Designing a minibinder against a Vibrio integrase arm-type DNA-binding protein

The starting design is a 63-residue helical minibinder that lays its second helix across a mostly helical patch of the target, a Vibrio integrase arm-type DNA-binding domain-containing protein. All structures and binding effects described here are predictions, not measurements.

Target sequence: MARTTKSLTDKQISNAKPQDKEYTLFDGNGLRLRVKPNGTKTWLFNYTRPHNAKRANMTFGSYPSLSLTNARKKALGAIETLQAGIDPQVKLKNQQTIEQQRLLSTLDEVTNSWLTVKSAAISEKTLMNLKRALNLHLLPKLGNTPITELTAPLVINTLQPLQAKGHLETLKRICQRVNEIMSFAQNKRTHRI

Starting binder: MSYEDFKKIAKLGEKQARFNLILMLAFLSDKEFEELKKEVFKNPKNRKYLSAFEEAEEEIKKR

A model of the two together, with the target as the first chain:
């Protein structure tokens, strides 16, 4: 629905003072600035959820950290998402979950979690040798790689020097451990709920 | 990699098994690869893994 009121200016926002009760300034396109009595100014996007037709507010961030210009960009993006039939708050939560999993679920992180579990099942000497092999041959190149981006060709290319040197037993053991780590990563993601 | 190793990997489910197969197969010698391929594909139920063997063969050719 087209708005009939004038959009906000930076001057209006900077001059908006706290009052006894919270109040809201409207920029149009569902974009609002909530001003709390403590002086906090928060960008909100008001919209209708596509799946149940209920009204919702989505927080974009705080003024002045998020500027009027950037808040407007976020509102327009949310409108495009709504036009596609997608709830923008659900989309944002899914994106945050995926990015968090990428940053926290690198090969390094999953390997460290796996080693913690593995340590209860093997001797300390075996664990030390396992850690050394991974730290020498796999993790320097691939440790920062998100698990979701780890492919068999990528691992194969990383381990080529072992093959070229004829270290085939070491190569076989590392491949077996990568397969264990990837199985562990699958179960960890399955059981996080 | 032996045929027994293949059977263990195949039990993981097709998606997980594909990664594991390509990784393990790519480091076999040409003789070991062909011998395993012949043994695996004696059973026609294993045809679903043919693309993984083909991908591993492409990786072998790169060395």
């Amino acid at each position: 629905m087209a708005r009939t009121t004038k959009s906000l200016t930076d001057k209006q926002i900077s001059n908006a003072k706290p009052q006894d009760k919270e109040y809201t300034l409207f920029d149009g396109n569902g974009l609002r600035l909530r001003v709390k009595p403590n002086g906090t100014k928060t960008w909100l996007f008001n919209y209708t959820r596509p799946h149940n037709a209920k009204r919702a507010n989505m927080t974009f961030g705080s003024y002045p950290s998020l500027s009027l210009t950037n808040a407007r960009k976020k509102a327009l993006g949310a409108i495009e998402t709504l036009q596609a039939g997608i709830d923008p708050q659900v989309k944002l939560k899914n994106q945050q979950t995926i990015e968090q999993q990428r940053l926290l679920s690198t090969l390094d992180e999953v390997t460290n979690s796996w080693l913690t579990v593995k340590s209860a099942a093997i001797s300390e000497k075996t664990l030390m040798n396992l850690k050394r092999a991974l730290n020498l041959h796999l993790l320097p190149k691939l440790g920062n790689t998100p698990i979701t981006e780890l492919t068999a060709p990528l691992v194969i290319n990383t381990l080529q020097p072992l093959q070229a040197k004829g270290h085939l037993e070491t190569l076989k053991r590392i491949c077996q451990r990568v397969n264990e780590i990837m199985s562990f990563a699958q179960n960890k993601r399955t059981h996080r709920i | 990699m032996s045929y027994e190793d293949f059977k263990k990997i195949a039990k993981l489910g097709e998606k997980q098994a594909r990664f594991n197969l390509i990784l393990m197969l790519a480091f076999l010698s040409d003789k070991e690869f062909e011998e395993l391929k012949k043994e695996v594909f004696k059973n026609p139920k294993n045809r679903k893994y043919l693309s993984a063997f083909e991908e591993a063969e492409e990786e072998i050719k790169k060395r």

The binder's F19, I22, L23, M24, A26 and F27 cover a largely nonpolar surface that includes target residues A152, V155, I156, L159, L171, C175, V178 and M182. Binder N20 meets target N179, and E59 reaches from the fourth helix to target P153 and I156. Below, positions up to 63 belong to the binder and three-digit positions to the target. Each variant is compared with the parent, meaning the best design so far.

A26V enlarges an alanine that rests against I156. Its predicted effect on binding is a reduction. The valine still touches I156, but E59 loses its contact with that residue, so the extra bulk may crowd a spot that suits a small side chain.

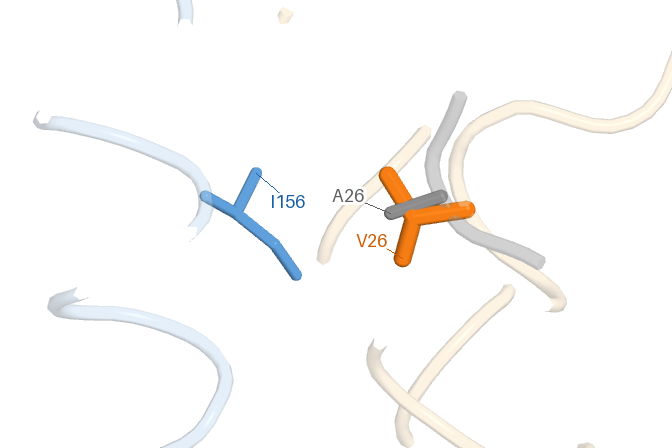
A26V beside target I156, with the old side chain in gray, the new one in orange and target residues in blue. The close-ups each come from a single predicted structure, whose polar contacts are dashed; the discussion ignores those that don't recur across predictions.

Q16T+A26V+E59S alters a glutamine that grazes N179, M182, S183 and Q186, plus the alanine on I156 and the glutamate on P153 and I156. Modelled affinity is lower than the parent's. T16 meets M182 and hydrogen-bonds to Q186, while F19 and K15 gain contacts. However, S59 only brushes I156, and L23, M24 and F27 each lose a partner. Those losses may outweigh the gains, though the blame cannot be divided among the edits.

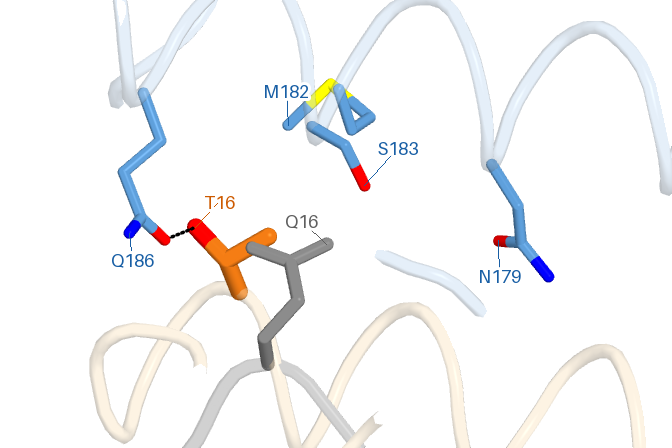
Q16T with target N179, M182, S183 and Q186.

Q16S shortens the same lightly engaged glutamine. This variant is predicted to be a weaker binder than the parent. It docks differently, with S16 hydrogen-bonded to Q163 at the other end of the patch, which hints that position 16 helps settle the binder's orientation.

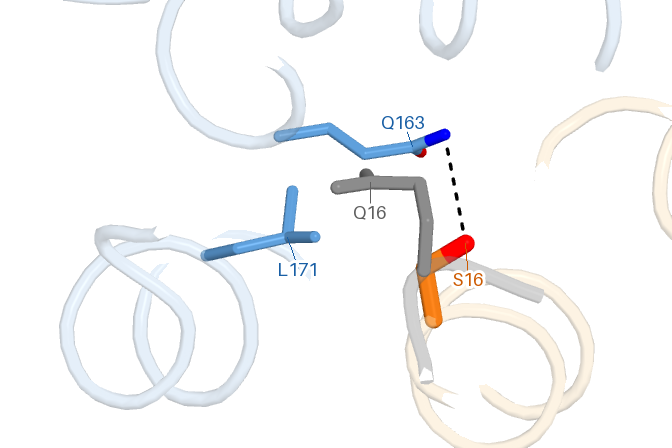
Q16S with target Q163 and L171, the old binder laid onto the new pose.

F27R replaces a ring that spans I156, L159, Q163, L171 and C175. In silico, it should lower affinity. The arginine reaches only K172 and C175, although L23 picks up I156. A positive charge next to a lysine is probably a poor trade for an aromatic ring on a greasy surface.

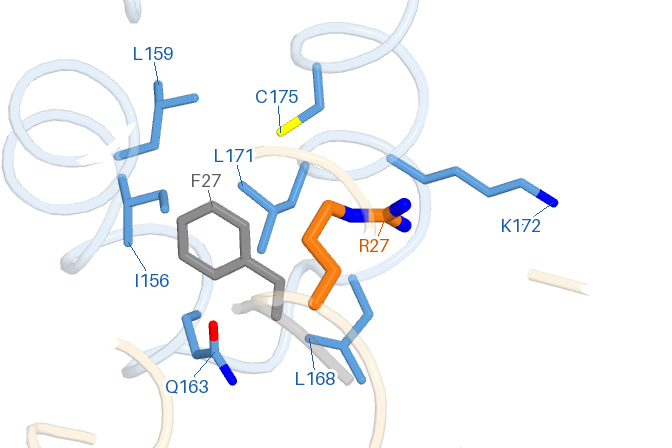
F27R with target I156, L159, Q163, L168, L171, K172 and C175.

L12Q+A52V changes residues in the first and fourth helices, neither in steady contact with the target. The pair is predicted to enhance affinity and becomes the parent. Q12 just reaches S183, while V52 stays clear of the target. So little new contact does not explain the gain, and neither edit can be singled out.

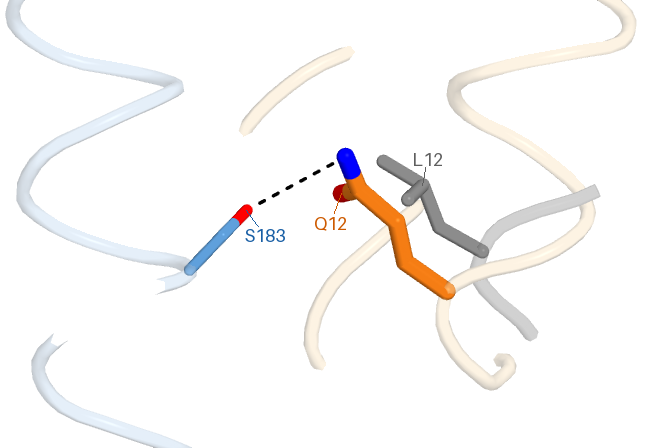
L12Q near target S183.

N20G removes the side chain lying against N179. This variant outperforms the parent in predicted binding and is carried forward. Glycine hardly touches N179 and usually costs helix stability, so the asparagine may have been an awkward fit whose removal lets the helix sit better.

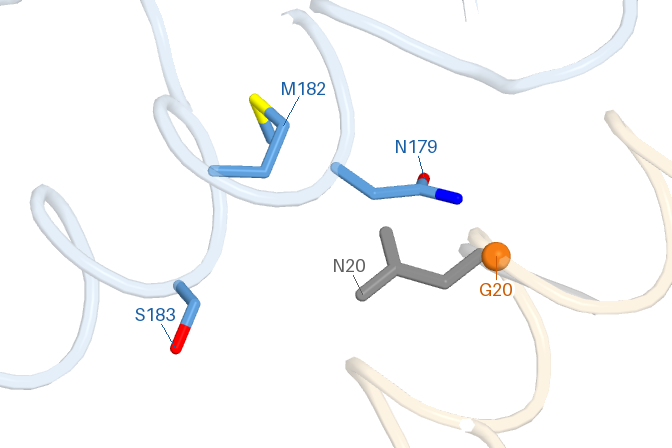
N20G with target N179, M182 and S183.

I22V+E35K+E54K trims the isoleucine on A152 and reverses two charges with no steady target contact. The computed effect is roughly neutral, so the parent stays. V22 keeps A152, F19 gains V155, and neither lysine engages the target. A smaller nonpolar residue seems tolerable at 22, at least in this combination.

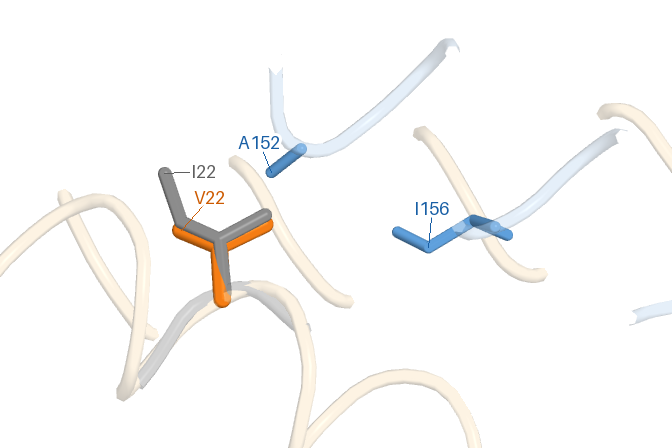
I22V with target A152 and I156.

L23M swaps the leucine seated among V155, C175 and V178. Predicted affinity is about the same, and the edit is not kept. Methionine touches the same three residues, F19 adds L150 and V155, and Q16 loses S183. A flexible nonpolar chain of similar size apparently does the same job.

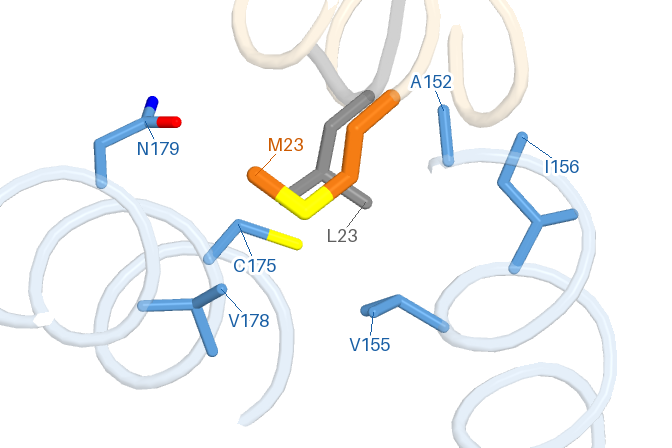
L23M with target A152, V155, I156, C175, V178 and N179.

M24F puts a ring in place of the methionine touching C175. The model makes this a weaker binder than the parent. F24 has no steady target contact, perhaps because a rigid ring cannot follow the methionine's path to the surface.

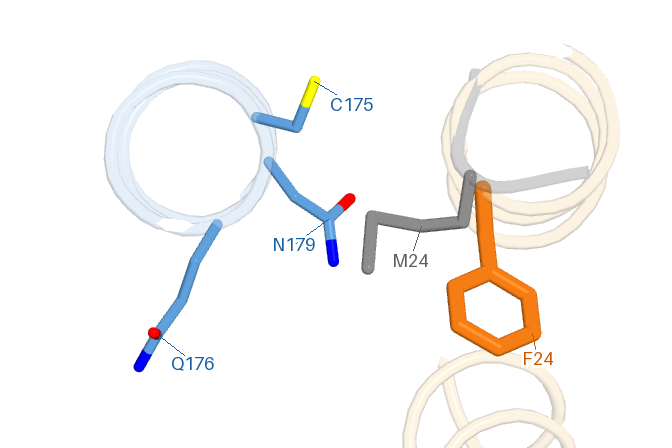
M24F with target C175, Q176 and N179.

L23W brings the largest side chain to the leucine's place among V155, C175 and V178. In silico, it should lower affinity sharply. No reliable binding mode emerges, so there are no new contacts to read. The double ring is plausibly too big for the space.

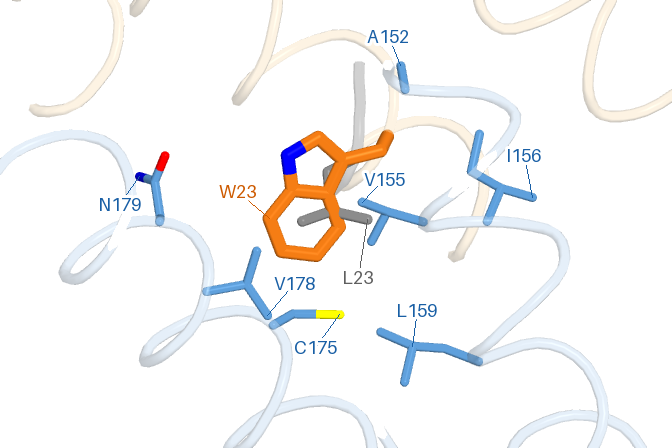
L23W with target A152, V155, I156, L159, C175, V178 and N179.

K7E+L23M+M24F combines a charge reversal at a lysine lacking steady target contact with edits to the leucine on V155, C175 and V178 and the methionine on C175. It is predicted to be strongly affinity-lowering. M23 adds A152 and binder D5 forms a salt bridge with K172, but E7 and F24 make no lasting contact. M24F probably contributes, given its result alone, yet the contacts do not account for the larger drop.

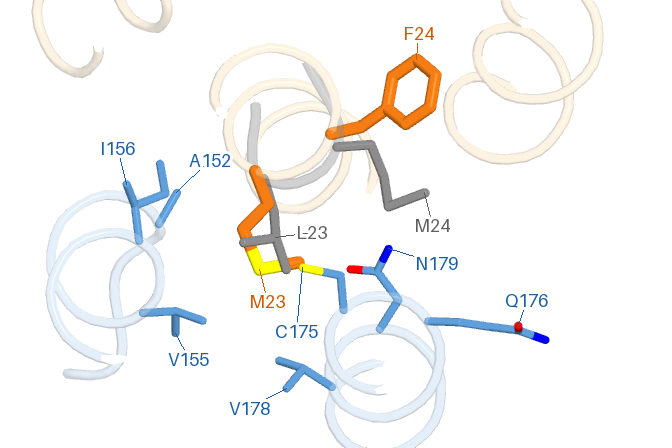
L23M and M24F with target A152, V155, I156, C175, Q176, V178 and N179.

Q16L+G20T+L23F changes the glutamine now resting on M182 and S183, the glycine skimming N179, and the leucine on V155, C175 and V178. It outperforms the parent in modelled binding and takes its place. L16 keeps both contacts, T20 hydrogen-bonds to N179, and F23 extends to A152 and I156 while holding the leucine's three partners. Q12 also hydrogen-bonds to N179, and F19 adds L150 and V155.

The likely reading is that a single ring fills the nonpolar hollow, leucine suits M182, and a compact hydroxyl-bearing residue pairs with N179 more comfortably than asparagine did. The three edits arrive together, so they share the credit.

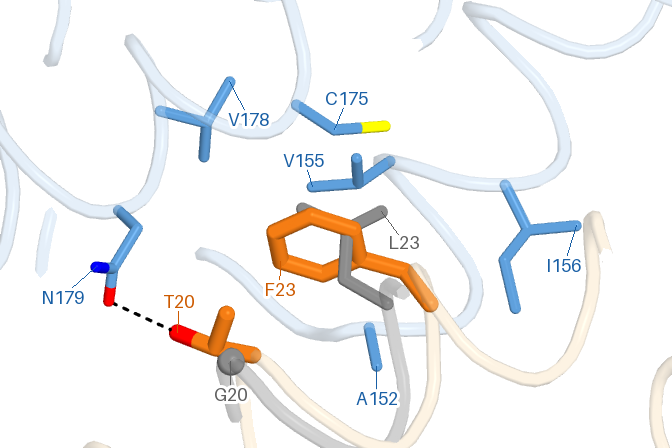
L23F and G20T with target A152, V155, I156, C175, V178 and N179.

L16S+T20Q replaces the leucine on M182 and S183 and the threonine bonded to N179. The predicted effect is a large reduction in binding, and the model finds no dependable placement. Serine gives up nonpolar surface and glutamine may be too long beside N179. Either fits the earlier results at these positions, but their effects cannot be separated here.

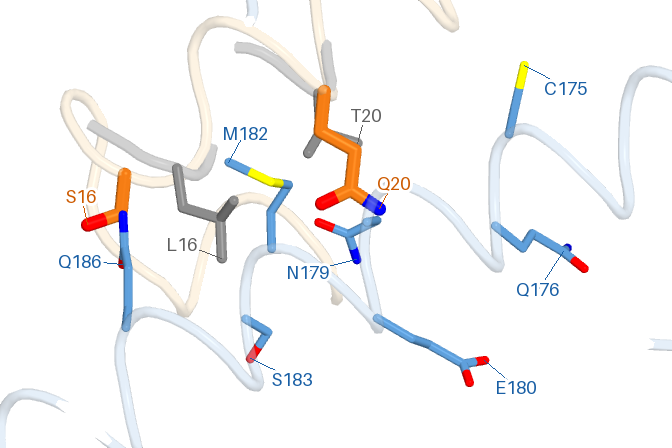
L16S and T20Q with target C175, Q176, N179, E180, M182, S183 and Q186, the variant laid onto the earlier design's pose.

Q12F+F23L exchanges the glutamine bonded to N179 and the ring covering A152, V155, I156, C175 and V178. Computed affinity is far lower than the parent's. F12 makes no steady contact and L23 no longer reaches A152 or I156. T20 also loses its hydrogen bond, and M24 leaves C175 and Q176. Both the polar pairing and the nonpolar fit appear to suffer, and either edit could be the main cause.

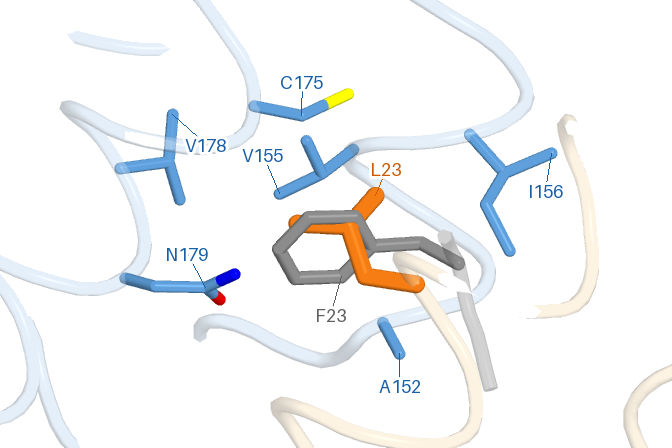
F23L with target A152, V155, I156, C175, V178 and N179.

I22K puts a charge where isoleucine touches A152. This variant is predicted to bind much more weakly. Lysine still meets A152, but F19 loses V155 and V178, and F27 loses Q160. A long charged chain at the edge of the nonpolar patch may unseat its neighbours in a way that valine did not.

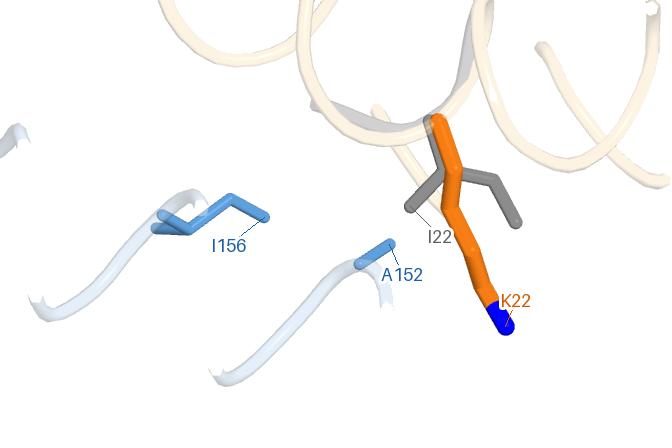
I22K with target A152 and I156.

L16S+F19Y+I22V edits the leucine on M182 and S183, the isoleucine on A152, and the ring lying among L150, T151, A152, V155, V178 and M182. In silico, it should cut affinity steeply, and no trustworthy docked structure results. Valine at 22 was tolerated earlier, so suspicion falls on the serine or on tyrosine's hydroxyl entering a mostly nonpolar site, without proof against either.

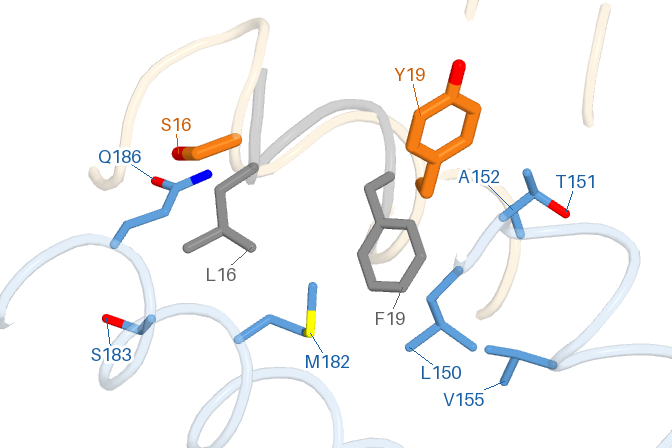
F19Y and L16S with target L150, T151, A152, V155, M182, S183 and Q186, the variant laid onto the earlier design's pose.

M24L substitutes a branched chain for the methionine that now touches C175 and Q176. The edit is predicted to be strongly affinity-lowering. Leucine keeps C175 but misses Q176. Together with M24F, this suggests that methionine's slim, flexible reach matters, though one lost contact hardly explains so large a drop.

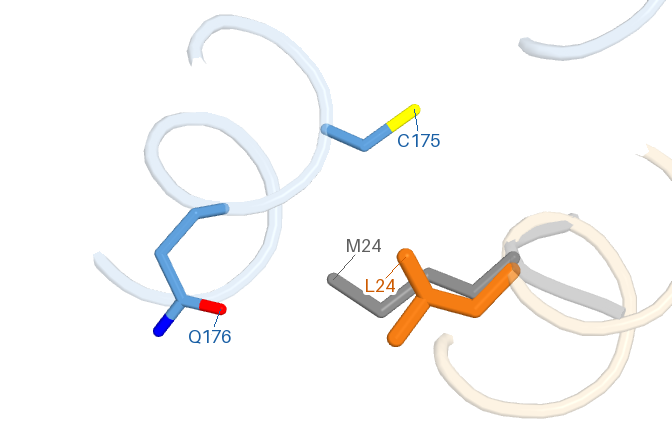
M24L with target C175 and Q176.

The best design overall is therefore the Q16L+G20T+L23F variant, which differs from the start by L12Q+Q16L+N20T+L23F+A52V. It is predicted to bind far better than the starting design, with a confidently modelled interface.

Final binder: MSYEDFKKIAKQGEKLARFTLIFMLAFLSDKEFEELKKEVFKNPKNRKYLSVFEEAEEEIKKR

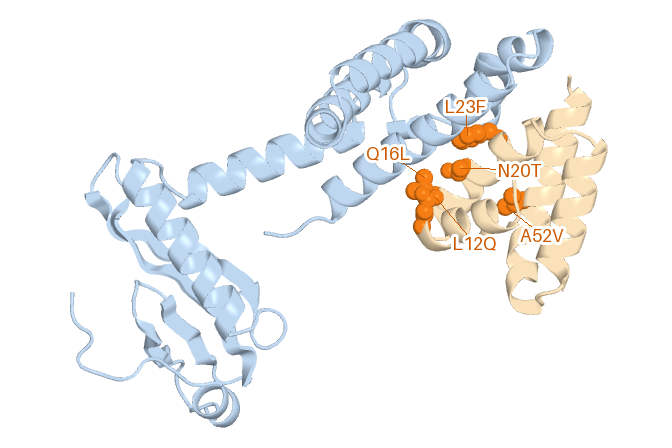
The whole final complex, with the target in pale blue, the binder in pale orange and side chains that differ from the start as orange spheres.

For this target, the predictions favor a nonpolar helix face built around three phenylalanines: F19 toward L150 and M182, F23 in the middle among V155, C175 and V178, and F27 toward L159 and L171. Around them they favor leucine at 16 against M182, isoleucine or possibly valine at 22 against A152, methionine at 24 along C175 and Q176, and a small alanine at 26 over I156. Target N179 seems best served by a compact threonine at 20 and a glutamine at 12, both hydrogen-bonding to it. At the other rim, the final model has E59 against P153 and I156, and both R63 and the F27 backbone hydrogen-bonded to Q163.

The predictions disfavor positive charge at 22 or 27, tryptophan at 23, valine at 26, leucine or phenylalanine at 24, and serine at 16. Tyrosine at 19, glutamine at 20 and phenylalanine at 12 also look unpromising, though each was seen only alongside other edits.